User: Which surface does this binder cover on nucleoid-associated protein B1H07_02705 from Campylobacterota? The target sequence may be only one domain of the protein, and the binder is an 84-residue minibinder.
Target: MFDPKDMSGMFEKLQEYSKQAREEQSQQIFNSSVGGGMVDISINGINEVVELNIDDELLDDKDSLKILLISAINDVLKQAEKNKEQQAVSLLSKVSPKTTE
Starting binder: SRRMRRLRRLWRLFEREARRFHRLMQRYADLVRQMKAAQAAGSPGGAALARRLRRQAEETHVEAARVFWKMLEIIYDYPQTAAQ

Modelled complex:
């Protein structure tokens, strides 16, 4: 177990980094458009849906709507996860600069 | 209480990830040292080894970043109830 006294400054910095990281993620937007544009969805980096558009032609075709929605949702979640890894590497490099050439 | 049990669980998870992070960063530093030694040899074999070690160091750094990010996610939830 870490000694709280030994970690007080590091813990505060980590809390600061965690707040900054979450704020930056909430400002990022990822978009997916499927079915030739019949379904558009946008999420932010903390996985909140911020925009959803569905073409009126799909409202009478539940099977197609479900397929396209699942596709769009999965695509945008994949984009957000890929970006999270890139952010993690960037942040670690900033707080612990790499020594490789 | 339930809250205190939750805080203790979060702290144990954080410690586990912090130990893993420390080990990964030590391995990264060792791989970088070995890579530089292989480059300094100046031979084709040394260059090939250095390239392999660089790749291993980069992979280790990515894994360390993933663990570091997990530590930040854990700690984000921790101070919600802390009176300071």
């Amino acid at each position: 177990m870490f000694d709280p006294k030994d970690m007080s400054g590091m813990f505060e910095k980590l809390q600061e980094y965690s707040k900054q990281a979450r704020e930056e993620q909430s400002q990022q937007i990822f978009n997916s458009s499927v079915g030739g544009g019949m379904v558009d969805i946008s999420i932010n980096g903390i996985n909140e849906v911020v925009e959803l558009n569905i073409d009126d032609e799909l409202l009478d075709d539940k099977d197609s709507l479900k397929i396209l929605l699942i596709s769009a949702i999965n695509d945008v979640l994949k984009q957000a996860e890929k970006n999270k890894e890139q952010q993690a590497v960037s942040l670690l490099s900033k707080v612990s600069p790499k020594t490789t050439e | 209480s339930r809250r205190m049990r939750r805080l203790r669980r979060l702290w144990r998870l954080f410690e586990r990830e912090a130990r893993r992070f420390h080990r990964l960063m030590q391995r990264y530093a060792d791989l970088v040292r070995q890579m530089k030694a292989a480059q300094a040899a100046g031979s084709p074999g040394g260059a090939a080894l250095a390239r392999r070690l660089r790749r291993q160091a980069e992979e280790t750094h990515v894994e360390a970043a993933r663990v570091f990010w997990k530590m930040l996610e854990i700690i984000y939830d921790y101070p919600q109830t802390a009176a300071q």

Expert: It covers a mostly nonpolar surface built from two helical stretches of the target. One carries M7, F11, L14, Y17, S18 and A21, and the other carries A88, V89, L91, L92 and V95. Charged K84 and E85 sit at one edge, and loop residues such as F2 and T100 lie around the rest. The binder's helix 1 places W11, F14 and F21 here, and its helix 2 places A65, F68, W69, L72 and I75. At the charged edge, binder R66 and E73 form salt bridges with target E85 and K84. All of these structures, and every ranking that follows, come from computation rather than experiment, so whether any design really binds is unknown.

User: Take E15 first, on helix 1 of the binder, where it touches target F2. What does E15Q do?

Expert: E15Q is predicted to be tolerated, ranking about the same as the starting design, which stays the incumbent. The glutamate rests against F2, and the glutamine keeps no steady contact with the target. F2 is nonpolar and offers no charge to pair with, which may be why losing the negative charge matters so little.

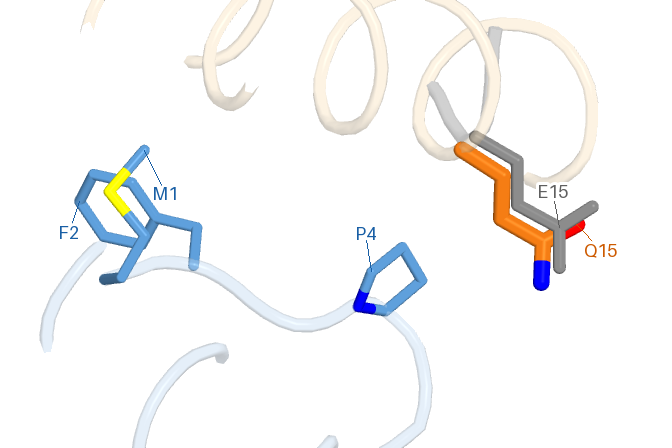
Close-up of E15Q, with the old side chain in gray, the new one in orange and target residues M1, F2 and P4 in blue. These views use one predicted model apiece and draw its polar contacts as dashes; the description keeps to bonds found in a majority of the models.

User: Q39 sits near the end of helix 1 and has no steady contact with the target. What about Q39R?

Expert: This variant ranks better, and R39 is carried forward in the new incumbent. The contacts don't explain the gain, because the arginine has no steady target contact either. Its positive charge could feel a distant pull from acidic E101 on the target, but that is only a possibility.

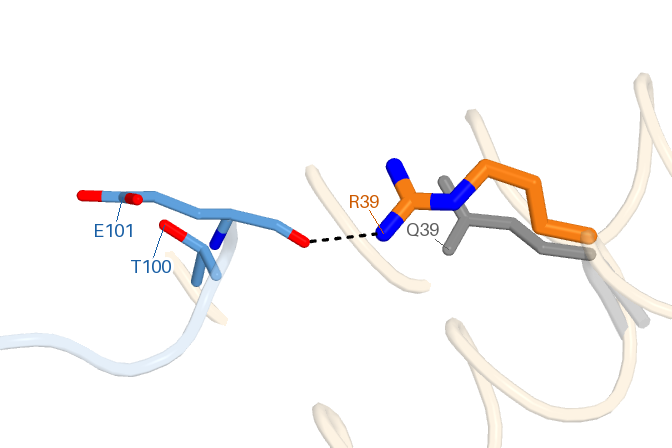
Close-up of Q39R, with target residues T100 and E101.

User: Next is H61, on helix 2, which lies against target L92. How does H61W compare?

Expert: H61W comes out level with the incumbent, so H61 stays. The tryptophan does reach further: it keeps L92, adds S96 and K98, and forms a hydrogen bond with S93. Nearby, binder V62 gains V89 and F68 gains L92. Why these extra contacts bring no predicted improvement isn't clear from the model.

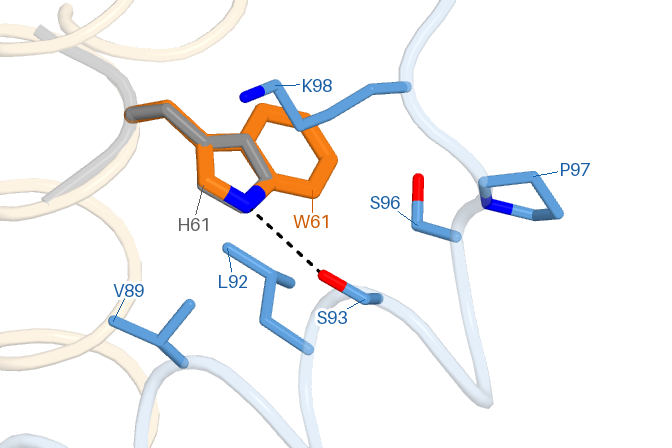
Close-up of H61W, with target residues V89, L92, S93, S96, P97 and K98.

User: A64 is also on helix 2 and makes only a marginal contact with L92. What happens with A64L?

Expert: A64L is predicted to be severely damaging, and the incumbent keeps its alanine. Leucine's own contact with L92 remains marginal, while binder F68 gains a contact with the same residue. Nothing in that list accounts for so large a drop. The added bulk may fit poorly here, though the contacts don't show it.

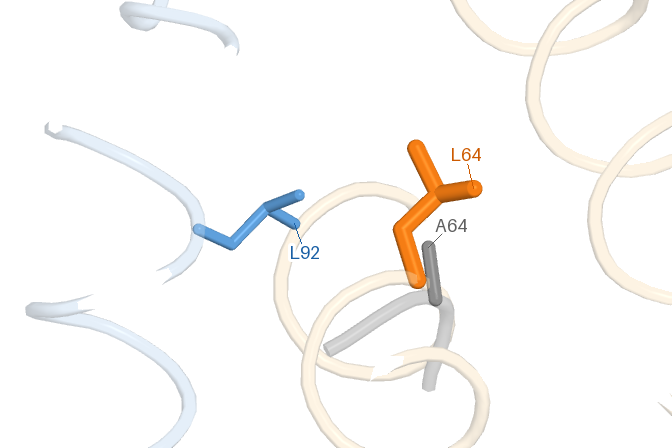
Close-up of A64L, with target residue L92.

User: And A64I, which puts a branched side chain at the same place?

Expert: Much worse again, by prediction, so A64 remains. Unlike leucine, isoleucine does settle firmly against L92, and F68 gains L92 as well, while W69 loses L91. One lost contact seems too little to explain the size of the fall. As with leucine, the likeliest common factor is a side chain larger than alanine.

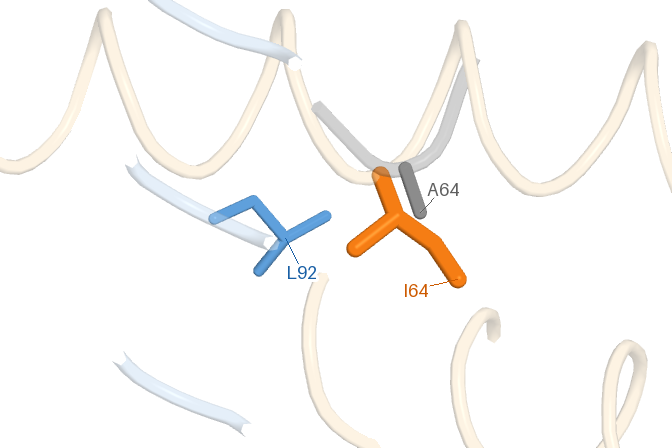
Close-up of A64I, with target residue L92.

User: One position along, A65 touches target A88, V89 and L92. What does A65M do?

Expert: A65M is computed to be highly unfavorable, and the incumbent is unchanged. The alanine is a small nonpolar residue lying against three nonpolar ones. With methionine, the model no longer places the binder reliably, so there are no new contacts to interpret. Methionine is nonpolar too, which makes its greater size the natural suspect.

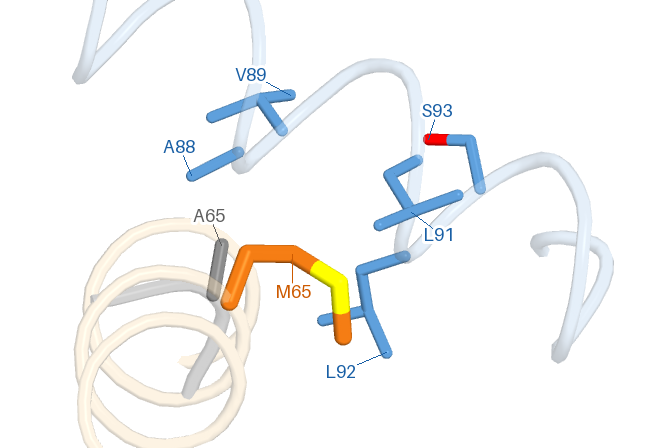
Close-up of A65M, with the variant laid onto the earlier design's pose and target residues A88, V89, L91, L92 and S93.

User: Now three changes together: D30E on helix 1, with H61F and I75V on helix 2. D30 has no steady target contact, H61 touches L92, and I75 touches F11, L14 and Q15. How does the set fare?

Expert: Together they are predicted to be advantageous, and all three go into the new incumbent. E30 still has no steady contact. F61 covers V89, L92 and S93, and V75 keeps its three partners and adds S18. On helix 1, F14 gains M10 and F11, and E15 gains M7. In exchange, W69 loses L91 and Y76 loses its hydrogen bond to R22. A nonpolar ring at 61 seems well suited to V89 and L92, but this variant can't say which change earns the improvement.

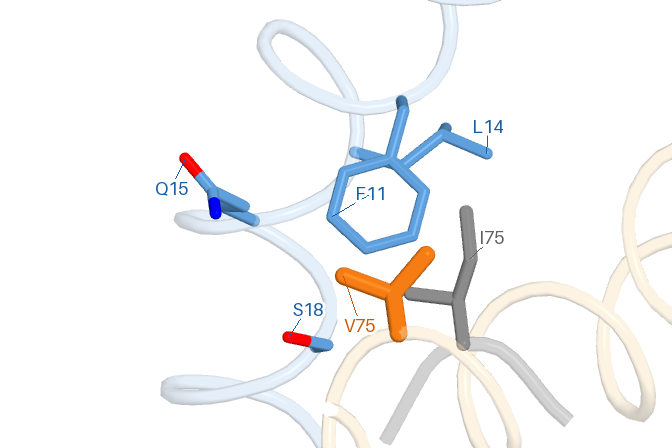
Close-up of the I75V change, with target residues F11, L14, Q15 and S18.

User: W11, early in helix 1, lies against target M7 and F11. What about W11K?

Expert: W11K ranks worse, so the tryptophan stays. Lysine keeps no steady contact with the target. The loss spreads along the helix: E15 lets go of M7, F21 of M10 and H22 of F2. A charged side chain is probably a poor replacement for a large aromatic one beside nonpolar M7 and F11.

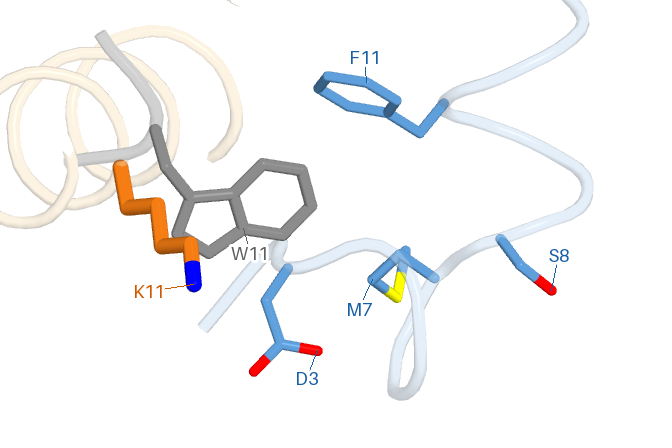
Close-up of W11K, with target residues D3, M7, S8 and F11.

User: Another set of three: F21L on helix 1, with A65V and R66K on helix 2. F21 touches F2, M10 and L92, A65 touches A88, V89 and L92, and R66 has its salt bridge with E85. Does the set help?

Expert: No, the combination is predicted to be far worse, and none of it is kept. L21 holds on to F2 alone, V65 loses A88, and K66 has no steady contact, so the salt bridge with E85 is gone. Around them, A18 swaps F2 for M10, F61 loses V89, and F68 gains F2. H22 trades its earlier contact with F2 for a hydrogen bond to that residue's backbone. Each change removes something, so the blame can't be divided among them.

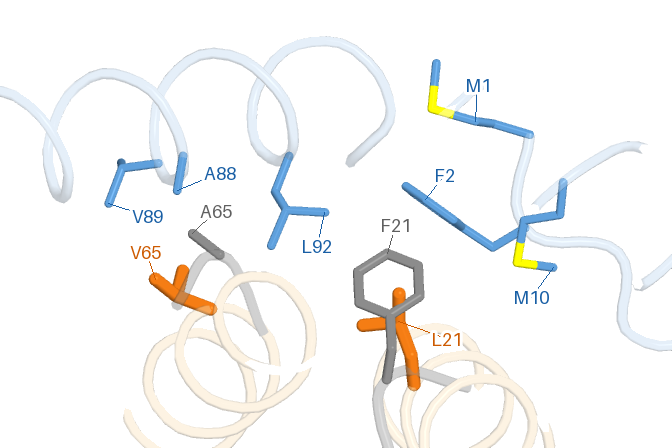
Close-up of F21L and A65V, with target residues M1, F2, M10, A88, V89 and L92.

User: V75 came in as part of a set. What if it alone goes back, as V75I?

Expert: The reversal ranks worse, so V75 holds its place. Isoleucine keeps F11, L14 and Q15 but loses S18. On helix 1, F14 gives up M10 and F11, and A18 gives up M7. Isoleucine is slightly larger than valine, and that extra bulk may be what unsettles the neighboring contacts in this background.

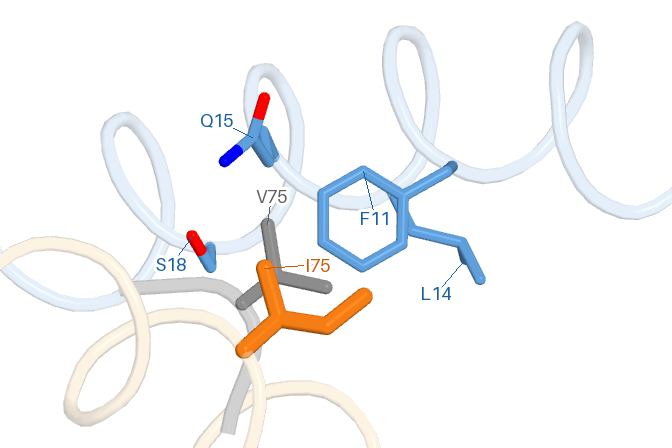
Close-up of V75I in the incumbent carrying P79, with target residues F11, L14, Q15 and S18.

User: L72, on helix 2, touches target L14, Y17 and S18. How does L72I do?

Expert: It is computed to be unfavorable, and leucine is retained. Isoleucine keeps only S18, losing L14 and Y17. V75 loses S18 too, though W69 regains L91. The two side chains match in size and polarity, so the difference probably lies in their shape.

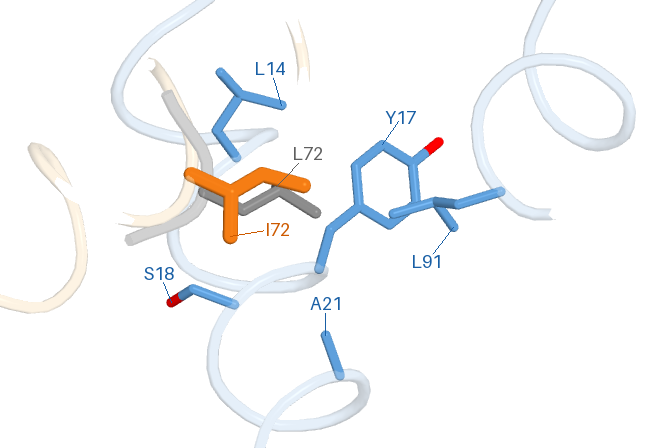
Close-up of L72I, with target residues L14, Y17, S18, A21 and L91.

User: P79 is near the end of helix 2, without a steady target contact. What does P79D change?

Expert: P79D is predicted to be advantageous and becomes part of the incumbent. The aspartate forms a hydrogen bond with target Q15, where the proline made no steady contact. W69 also regains L91, while F21 loses M10 and Y76 loses S18. An acidic, polar side chain plausibly suits the polar amide of Q15 better than proline does.

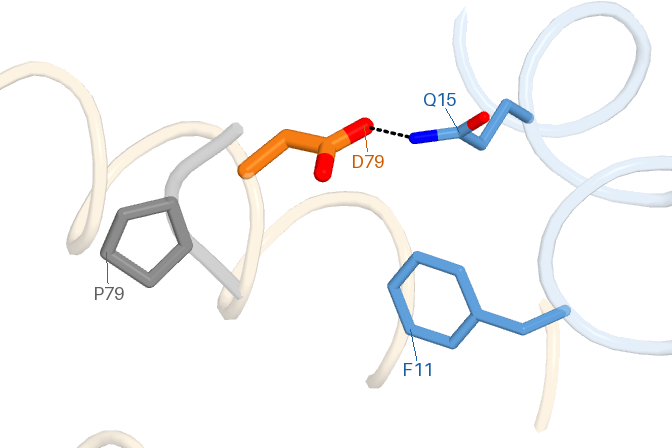
Close-up of P79D, with target residues F11 and Q15.

User: Back to position 61, where F61 now covers V89, L92 and S93. What about F61V?

Expert: F61V falls far behind the incumbent, so phenylalanine remains. Valine touches only L92. The rest of helix 2 shifts as well: A65 loses L92, F68 loses V95 and W69 loses Q87. There are some gains, with Y28 reaching T99, F68 reaching Y17, and the W69 side chain forming a hydrogen bond with the backbone of K84. Valine is nonpolar but small and has no ring, so it probably can't cover the same area.

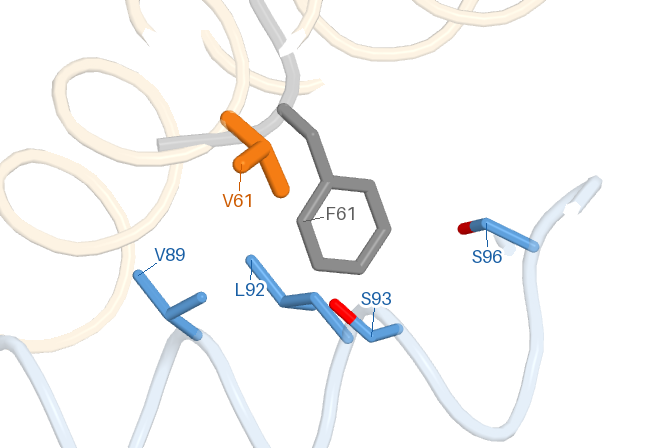
Close-up of F61V, with target residues V89, L92, S93 and S96.

User: At A65, what if the replacement is polar, as in A65N?

Expert: A65N is predicted to be strongly damaging, and alanine stays. Here the contact list is a poor guide, since asparagine still touches A88, V89 and L92. W69 even gains a side-chain hydrogen bond to the backbone of K84, and D79 gains a further contact with Q15. A likely cost is placing a polar amide against three nonpolar residues.

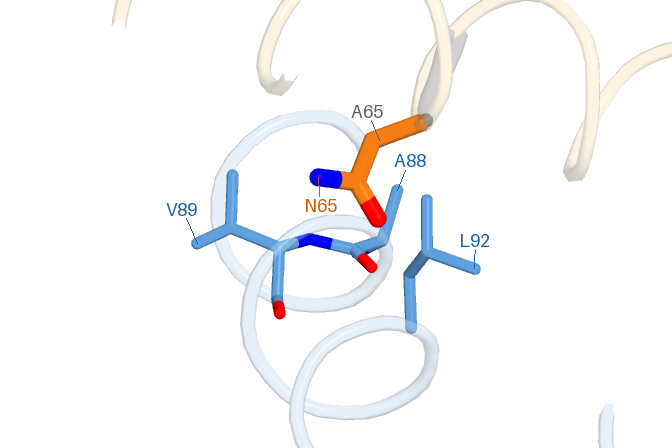
Close-up of A65N, with target residues A88, V89 and L92.

User: With D79 now in the incumbent, how does V75I rank?

Expert: This time it is predicted to be tolerated, ranking about level, and V75 is kept. Isoleucine holds all four of valine's contacts, S18 included. F14 and M71 lose L14, but F68 gains F2, and the backbones of L72 and Y76 each form a hydrogen bond with S18. The penalty for isoleucine therefore seems to depend on the rest of the design.

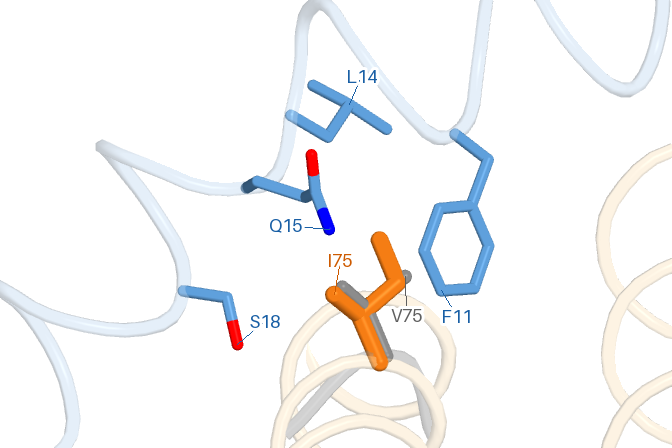
Close-up of V75I in the incumbent carrying D79, with target residues F11, L14, Q15 and S18.

User: And the largest side chain at position 65, A65W?

Expert: A65W ranks far worse, leaving the incumbent as it was. Tryptophan forms a hydrogen bond with Q87 and touches Q87, A88 and L91, but it loses V89 and L92. F21 loses L92, and F61 loses V89 and S93. R19, Y28 and R54 pick up contacts with M7, L92 and T100. The bulky ring probably displaces neighbors that alanine leaves room for.

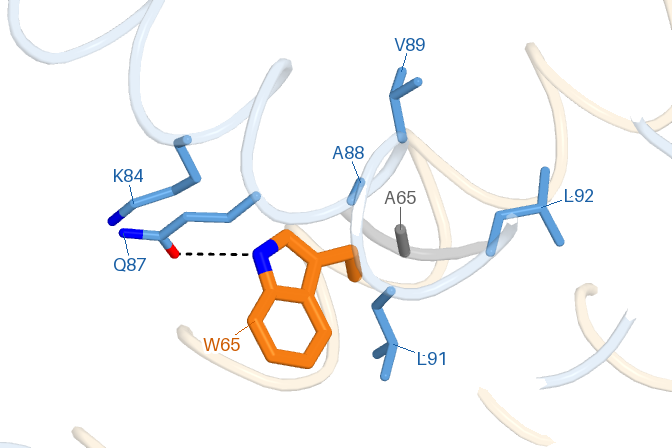
Close-up of A65W, with target residues K84, Q87, A88, V89, L91 and L92.

User: F61 could also be exchanged for a larger aromatic. What does F61W do?

Expert: F61W makes little difference in the predictions, so F61 stays. Tryptophan gives up V89, keeps L92 and S93, adds S96 and K98, and forms a hydrogen bond with S93. V32 also gains T100. Both side chains are large and aromatic, which may be why one can stand in for the other.

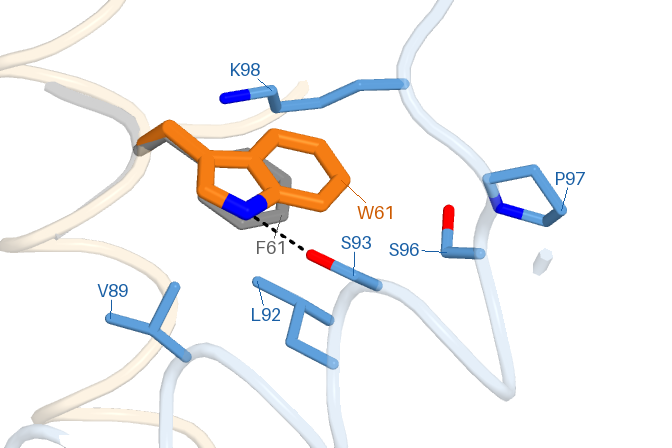
Close-up of F61W, with target residues V89, L92, S93, S96, P97 and K98.

User: F14, on helix 1, touches target M10, F11 and L14. How about F14I?

Expert: F14I is computed to be unfavorable, and the incumbent keeps its phenylalanine. Isoleucine stays on F11 but loses M10 and L14. A18 also loses M7, W69 loses L91 and V75 loses S18. New contacts appear between F68 and Y17 and between D79 and Q15, along with a hydrogen bond from the L72 backbone to S18. Isoleucine is nonpolar but smaller than phenylalanine and lacks its ring, so it likely covers less of this patch.

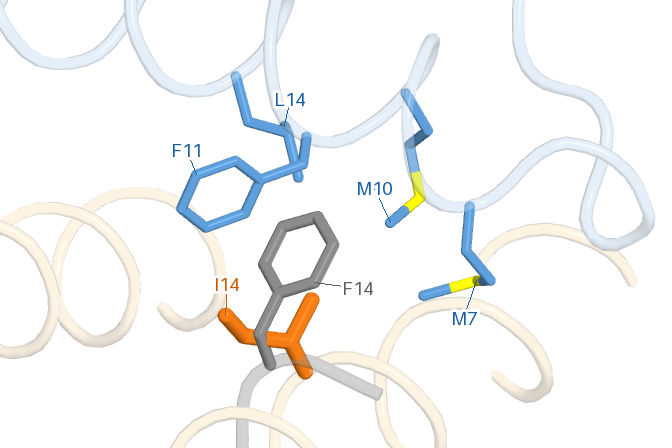
Close-up of F14I, with target residues M7, M10, F11 and L14.

User: Which design is the overall best, and how does it compare with the start?

Expert: It is the incumbent carrying Q39R, D30E, H61F, I75V and P79D. It is predicted to rank far better than the starting design, and its interface is modelled with confidence.
Final binder: SRRMRRLRRLWRLFEREARRFHRLMQRYAELVRQMKAARAAGSPGGAALARRLRRQAEETFVEAARVFWKMLEIVYDYDQTAAQ

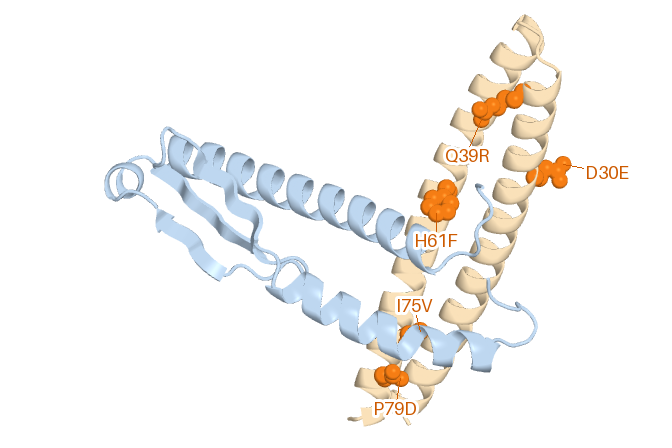
The whole final complex, with the target in pale blue, the binder in pale orange and the side chains that differ from the start as orange spheres.

User: So what does this target want from a binder?

Expert: The predictions favor large nonpolar side chains on both helices, set against the target's nonpolar surface. On helix 1, W11 and F14 cover M7, M10, F11 and L14; lysine at 11 and isoleucine at 14 both rank worse. On helix 2, position 61 favors a large aromatic: phenylalanine and tryptophan rank about level, and valine is far worse. L72 is preferred over isoleucine beside L14, Y17 and S18. F68 and W69 make many contacts, but no variant tests them.

Positions 64 and 65 call for alanine. Leucine and isoleucine at 64 are predicted to be far worse, as are methionine, asparagine and tryptophan at 65. Valine at 65 fails only in company with other changes, so its own share is unknown. Position 75 accepts valine or isoleucine once D79 is present, though valine ranks better before that.

Polar and charged groups belong at the edges. D79 suits Q15, while R66 and E73 pair with E85 and K84, although neither salt bridge is tested alone. R39 helps in the predictions without a contact to explain it. What to avoid is a charge in place of W11, extra bulk at 64 or 65, a polar group at 65, and a small side chain at 61. A longer contact list is no guarantee either, since several variants gain contacts and still rank no better or far worse.